Scientist: The target is Spore-associated protein A, from Actinomycetes.

Target sequence: MARTKRTLTVALAAAAVAATGFTGTAAAAPAAKLAGVRCVGTSFSGTLNTNMAICNSGYTVTMQDNGDLVLRRSNGSPCYASGTRAPGDASATFNKTLVGPPYLDINSVSQGQIGRVWGAHNFTQMGTNASVNNKGEFYVGYKKVGYC

Starting minibinder: MSEEEREEVRRLMREARRVRGRLEELERRGFAENPVFRALVMLFFRVSAKFLANPGEYRDEFVRALEEIRRGAEALQ

Predicted structure:
Amino acid sequence: MARTKRTLTVALAAAAVAATGFTGTAAAAPAAKLAGVRCVGTSFSGTLNTNMAICNSGYTVTMQDNGDLVLRRSNGSPCYASGTRAPGDASATFNKTLVGPPYLDINSVSQGQIGRVWGAHNFTQMGTNASVNNKGEFYVGYKKVGYC
Amino acid sequence: MSEEEREEVRRLMREARRVRGRLEELERRGFAENPVFRALVMLFFRVSAKFLANPGEYRDEFVRALEEIRRGAEALQ
Repeated sequence: MARTKRTLTVALAAAAVAATGFTGTAAAAPAAKLAGVRCVGTSFSGTLNTNMAICNSGYTVTMQDNGDLVLRRSNGSPCYASGTRAPGDASATFNKTLVGPPYLDINSVSQGQIGRVWGAHNFTQMGTNASVNNKGEFYVGYKKVGYC
Repeated sequence: MSEEEREEVRRLMREARRVRGRLEELERRGFAENPVFRALVMLFFRVSAKFLANPGEYRDEFVRALEEIRRGAEALQ
């Protein structure tokens, strides 16, 4: 089991962590608890890993470590969720197609594939990524799969 | 554009959706790497883009291409 379970997310360990034991100034939790969403851009065409997101104008689509892929407003309230759940790290991978609908596979480290989010091409162009726009609309290819 | 022309565009787009559905079926059956299939897909997207940009100019080309794609898809089965 060398594959430690996402402890690195705790990379946060930013801290010197864990523990307790640090100083009396702020018993501030290590910065890693801020396991905040790291934005990778406004779109992706490969794999969106745990706690990574695409972001635009305060809207985020985050691959959460509970297996759910969630579109949120800047205040954190959810607008769309894939509805997939599993413990441990997860990922969303974009699958390109030539003419049939492209899609995201949602995979869990502990359970394998736990869901799929279908997208679309439009009639004249292939959909080659998943994206979020400045209106809070989440697209897989040219299909609006969720919105705020 | 006249109502008659709009109706023809709608009819041709319904036909195009049927042709696209055949290509989607072939892709599901594993034809994605077949060079004839890939050529049919490229033709489909190219003529669709031309037709939607200027239906009057490209109508005849679109009609001919859809028929060629349909026949090509049938031949791959």

Colleague: Every structure and binding outcome here comes from prediction, not measurement.

Scientist: How does the variant with V41F, F44W and L52I bind compared with the starting design?

Colleague: Far more weakly, by prediction, with no reliable binding pose. In the binder's second helix, Val41 lies against the target's Leu98 and Val99, while Phe44 and Leu52 meet the target's Phe123. Two larger aromatics may crowd these hydrophobic contacts, but no single mutation can be blamed.

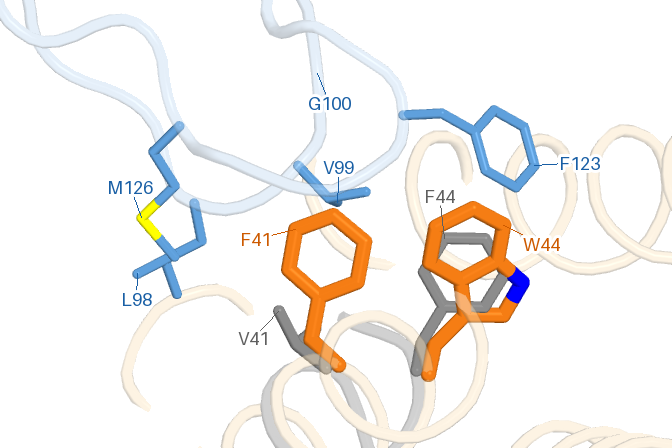
V41F and F44W overlaid on the starting pose near target Leu98, Val99 and Phe123, with old side chains gray, new ones orange and target residues blue. Here and below, any dashes link polar atoms that lie close in one sampled model; a bond that most other predictions lack is treated as absent in the text.

Scientist: Would R20K, R38Y and F45W make a stronger or weaker candidate?

Colleague: Stronger, the prediction suggests. Binder Phe45 touches target Phe123, Thr124 and Met126. Trp45 keeps those, adds His121 and Gln125, and hydrogen-bonds to the Leu98 backbone, which a phenyl ring cannot do. Binder Met42 also gains contact with target Met126. Tyr38 retains the arginine's contact with target Leu98, while Lys20 stays against target Val99 but loses the hydrogen bond to the Asn122 backbone. The broad indole ring is a plausible cause, though it isn't tested alone. This variant becomes the parent, the design that further mutations build on.

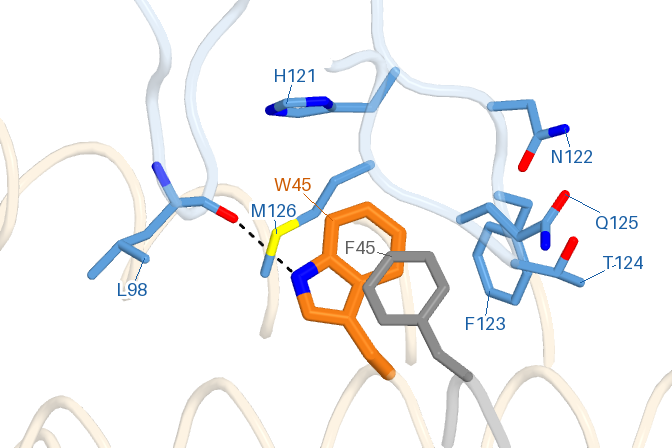
F45W beside target Leu98 and the stretch from His121 to Met126.

Scientist: Is combining L23N, E24R and E27R favourable for binding?

Colleague: No, it is predicted to be very unfavourable, and no convincing complex forms. From the binder's first helix, Leu23 touches target Val99, Glu24 touches Val99 and Gly100, and Glu27 hydrogen-bonds to the backbone of Leu98, Val99 and Gly100. A carboxylate can accept bonds from backbone NH groups, whereas arginine's side chain is a donor. Asparagine also offers valine less hydrophobic surface.

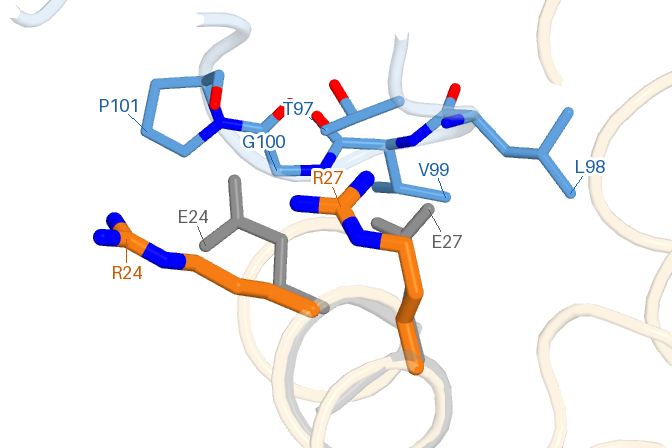
E27R and E24R overlaid on the parent's pose, by target Thr97 to Pro101.

Scientist: Do M13V, G30I and S48K damage the interface?

Colleague: Yes, predicted binding suffers badly, leaving the pose uncertain. Binder Met13 and Ser48 both touch target Phe123. Valine shortens one contact, and lysine may force a long, charged chain into space suited to serine. Binder Gly30 has no steady target contact, but isoleucine could strain its loop.

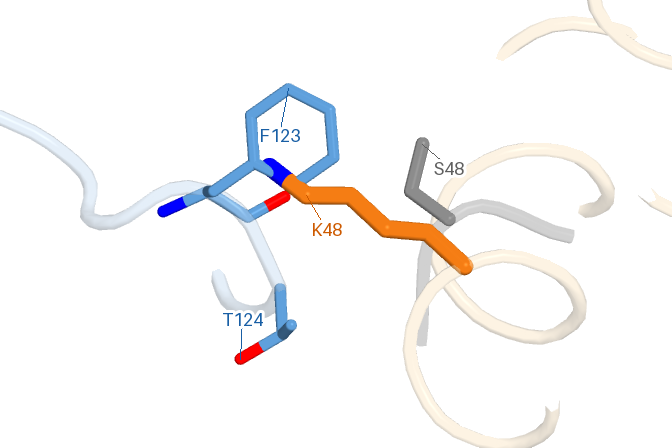
S48K overlaid on the parent's pose, near target Phe123 and Thr124.

Scientist: Is the variant with E24R, E27D and R28L an improvement or a regression?

Colleague: A large predicted regression, without a dependable pose. Aspartate keeps binder Glu27's charge but is one carbon shorter, so it may not reach the target's Leu98 to Gly100 backbone. Arg24 also reverses a charge beside that loop, while binder Arg28 has no steady contact to lose.

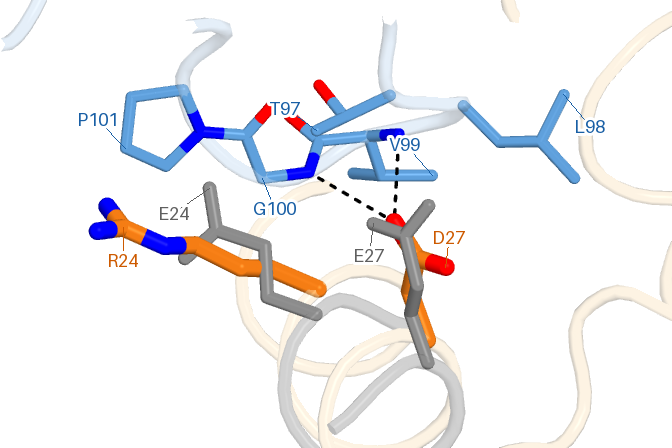
E27D and E24R with target Thr97 to Pro101.

Scientist: Could R22L with E24Q boost binding?

Colleague: No, predicted binding stays about level, so the parent stands. Binder position 22 makes no steady target contact with either side chain. Gln24 touches target Val99 and Gly100 just as glutamate does, suggesting that this contact doesn't need the negative charge.

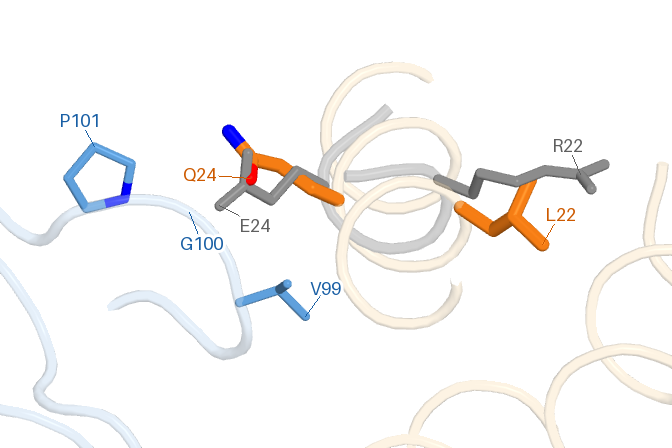
E24Q and R22L with target Val99, Gly100 and Pro101.

Scientist: How does the variant with Y38D and L52Y compare with the parent?

Colleague: It is predicted to bind much more weakly. Binder Tyr38 rests on target Leu98, which Asp38 only grazes. Binder Leu52 touches target Phe123 and Thr124, but Tyr52 keeps only Phe123. A short acid is probably a poor cover for leucine, and the rigid ring may fit less well at 52.

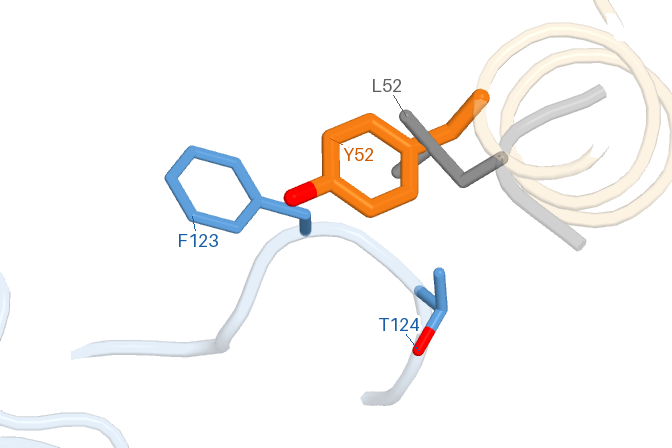
L52Y beside target Phe123 and Thr124.

Scientist: Would L43R, W45R and S48T give a stronger or weaker candidate?

Colleague: Weaker, according to the prediction. Of binder Trp45's many target contacts, Arg45 keeps only Met126, and the hydrogen bond to Leu98 disappears. Thr48 hardly reaches target Phe123, and binder Met42 loses target Met126. Position 43 has no steady contact either way, so the loss probably arises at 45 or 48.

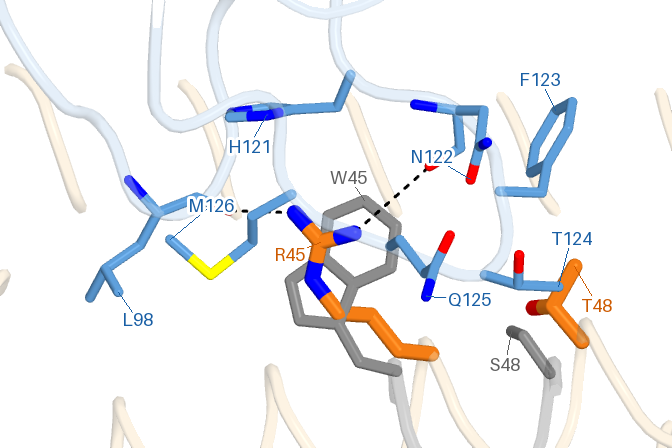
W45R and S48T with target Leu98 and His121 to Met126.

Scientist: Are E27D, M42L and L52M favourable together?

Colleague: No, strongly unfavourable in the prediction, which cannot place the binder reliably. Binder Met42 meets target Met126, and Leu52 meets target Phe123 and Thr124. Both replacements stay hydrophobic, so I suspect the shorter Asp27 again misses the target backbone, although shape changes could matter too.

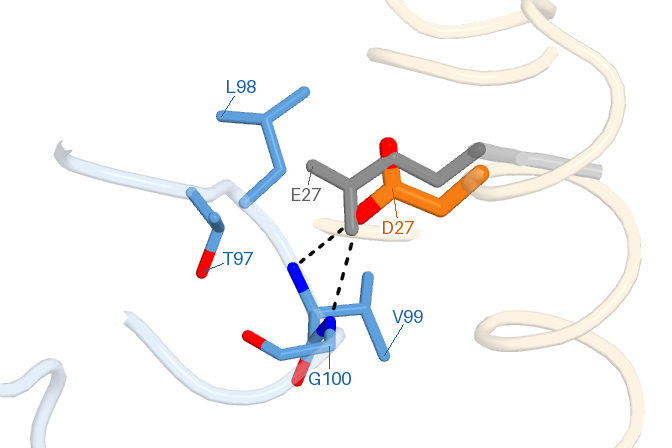
E27D beside target Thr97 to Gly100.

Scientist: Do E27V, R29L and M42F harm the interface?

Colleague: Yes, binding is expected to suffer severely, and no clear pose emerges. Valine's side chain cannot make binder Glu27's hydrogen bonds to the target loop. Phe42 puts a rigid ring where flexible methionine meets target Met126, possibly crowding it. Binder Arg29 makes no steady target contact.

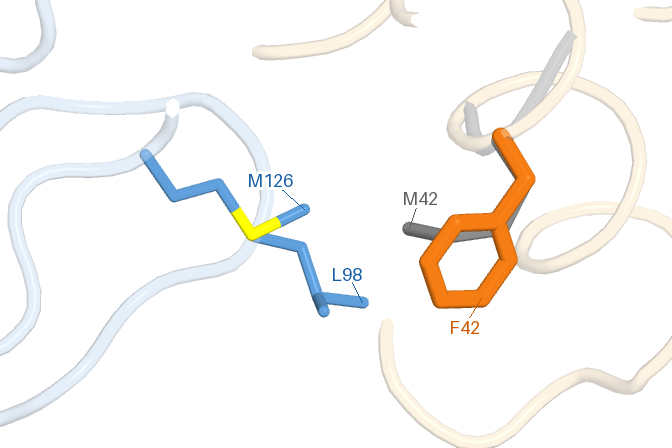
M42F overlaid on the parent's pose, near target Leu98 and Met126.

Scientist: Do L23F, E27I and V41I amount to an improvement or a regression?

Colleague: A steep predicted regression, again without a trustworthy pose. Binder Leu23 and Val41 both touch target Val99, and enlarging both may overfill that space. Isoleucine also removes Glu27's hydrogen-bonding group. The target's loop has hydrophobic side chains, but its backbone seems to need a polar partner.

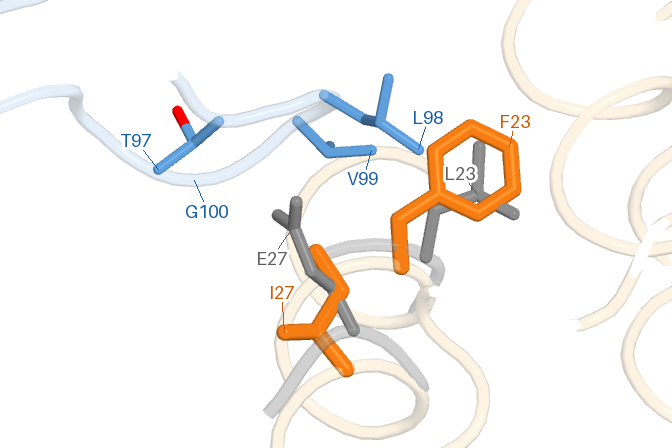
E27I and L23F overlaid on the parent's pose, by target Thr97 to Gly100.

Scientist: Could M13L, W45H and R70L strengthen binding?

Colleague: No, they reduce predicted binding. Binder Leu13 keeps methionine's contact with target Phe123, and position 70, in the third helix, has no steady contact before or after. His45 preserves the hydrogen bond to target Leu98 but loses tryptophan's contacts with His121 and Phe123 through Met126. That suggests the large ring surface matters beyond the bond.

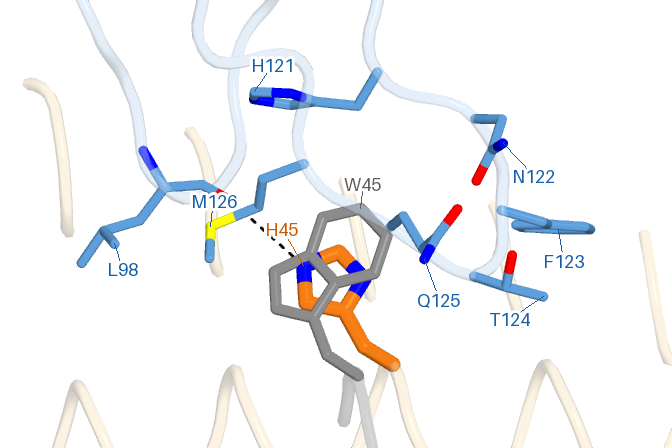
W45H with target Leu98 and His121 to Met126.

Scientist: How does the variant with just W45R and S48T bind?

Colleague: More weakly than the parent, by prediction, so this pair is costly even without L43R. Here binder Arg45 does hydrogen-bond to target Leu98, but otherwise touches only Met126, and Thr48 just brushes target Phe123. Binder Lys20, Val41 and Met42 lose contact with target Val99, Leu98 and Met126, respectively. Again, the bond alone seems insufficient.

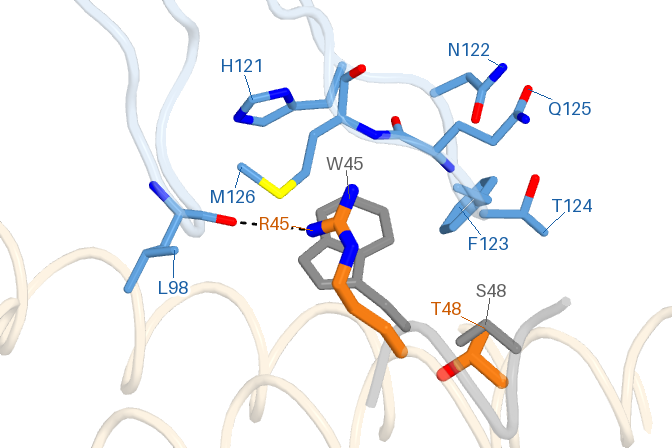
W45R and S48T beside target Leu98 and His121 to Met126.

Scientist: Is the variant with L23V and E24D a stronger or weaker candidate?

Colleague: Much weaker in the prediction, with no settled pose. Both mutations keep the chemical class but shorten binder side chains that touch target Val99 and, for Glu24, Gly100. Reach may matter here, and both replacements also favour a helix less.

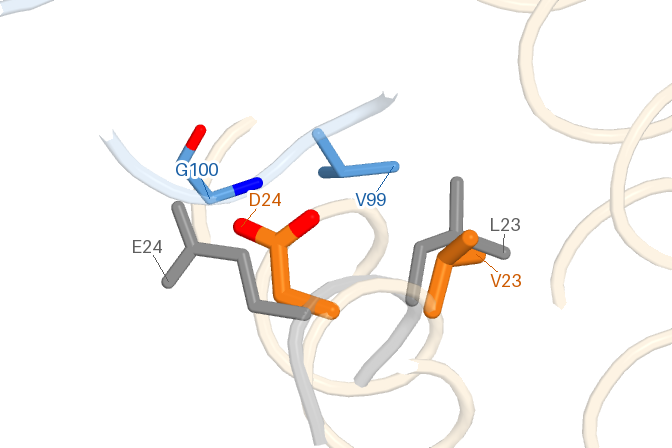
E24D and L23V overlaid on the parent's pose, near target Val99 and Gly100.

Scientist: Is R22L with F44I a favourable change?

Colleague: Yes, highly favourable by prediction, and it becomes the parent. Binder Phe44 touches target Phe123, whereas Ile44, like Leu22, makes no steady target contact. Binder Lys20 gains a hydrogen bond to the Phe123 backbone, while it and Glu27 stop resting against target Val99. R22L made little difference alongside E24Q, which points toward F44I without isolating it. Perhaps removing the ring lets the target's loop settle better, but the contacts don't fully explain so large a gain.

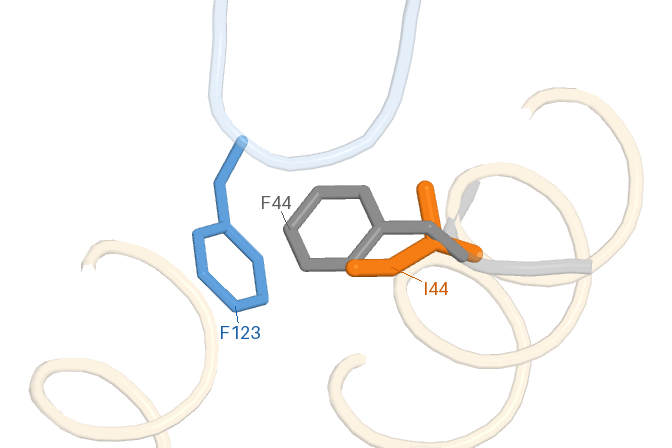
F44I beside target Phe123.

Scientist: Do M13V, L23E and A32Y damage the new parent's interface?

Colleague: Yes, predicted binding drops sharply, and the pose becomes unreliable. Valine shortens binder Met13, which touches target Phe123, and Glu23 puts a charge where leucine meets hydrophobic target Val99. Ala32, in a binder loop, only skims target Leu98, and tyrosine may be too bulky there. Any of the three could be responsible.

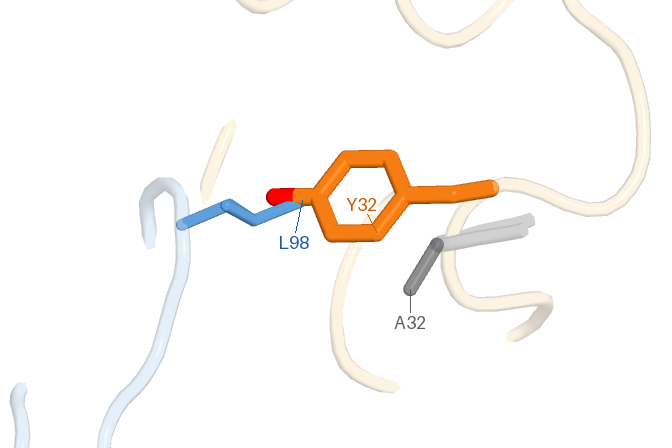
A32Y overlaid on the parent's pose, near target Leu98.

Scientist: Is E24Q with L43R an improvement or a regression?

Colleague: A predicted improvement, and both mutations are kept. Binder Gln24 retains the contacts with target Val99 and Gly100, and position 43 has no steady contact as leucine or arginine. The contacts don't explain the gain, and neither mutation can take the credit alone.

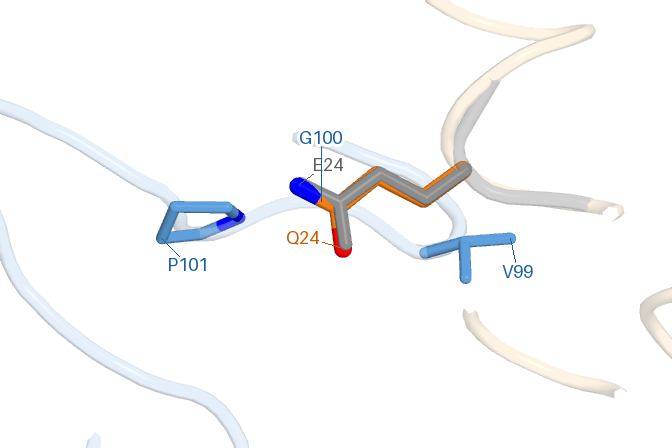
E24Q near target Val99, Gly100 and Pro101, with the parent laid onto the new pose.

Scientist: Which design comes out best overall?

Colleague: That one, carrying R20K, R22L, E24Q, R38Y, L43R, F44I and F45W. It is predicted to bind far better than the start, with a confidently modelled interface.

Final sequence: MSEEEREEVRRLMREARRVKGLLQELERRGFAENPVFYALVMRIWRVSAKFLANPGEYRDEFVRALEEIRRGAEALQ

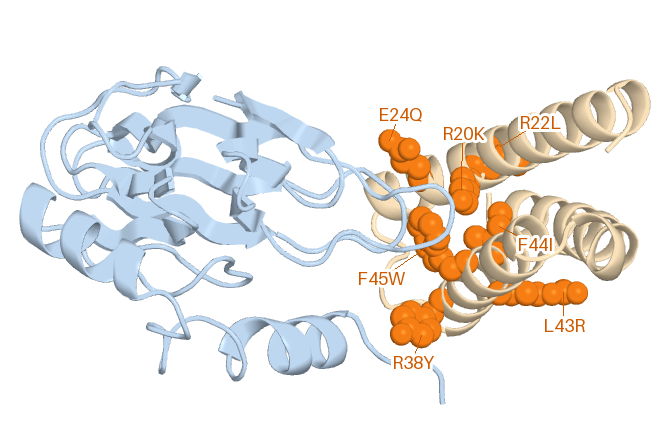
The final complex, with the target pale blue, the binder pale orange and side chains that differ from the start as orange spheres.

Scientist: What does this target want from a binder?

Colleague: The predictions favour gripping two loop stretches, though mostly on the evidence of combined mutations. At the target's Leu98 to Gly100, they favour binder Glu27 bonding to the backbone, with Leu23, Tyr38 and Val41 covering the hydrophobic side chains and glutamine or glutamate at 24.

At the target's His121 to Met126, they favour a broad, hydrogen-bonding ring, binder Trp45, which also bridges to target Leu98. Binder Met13, Ala16, small Ser48, Leu52 and Phe62 surround target Phe123, and Lys20 bonds to its backbone. Binder Met42 meets target Met126, and Ala49 meets target Thr124. At binder position 44, isoleucine appears preferable to an aromatic.

The predictions argue against replacing Glu27, even with aspartate, and against trading Trp45 for histidine or arginine. Variants that shorten the side chains at 23 and 24, put an acid at 23 or 38, or add bulk at 41 or 48 also fare poorly.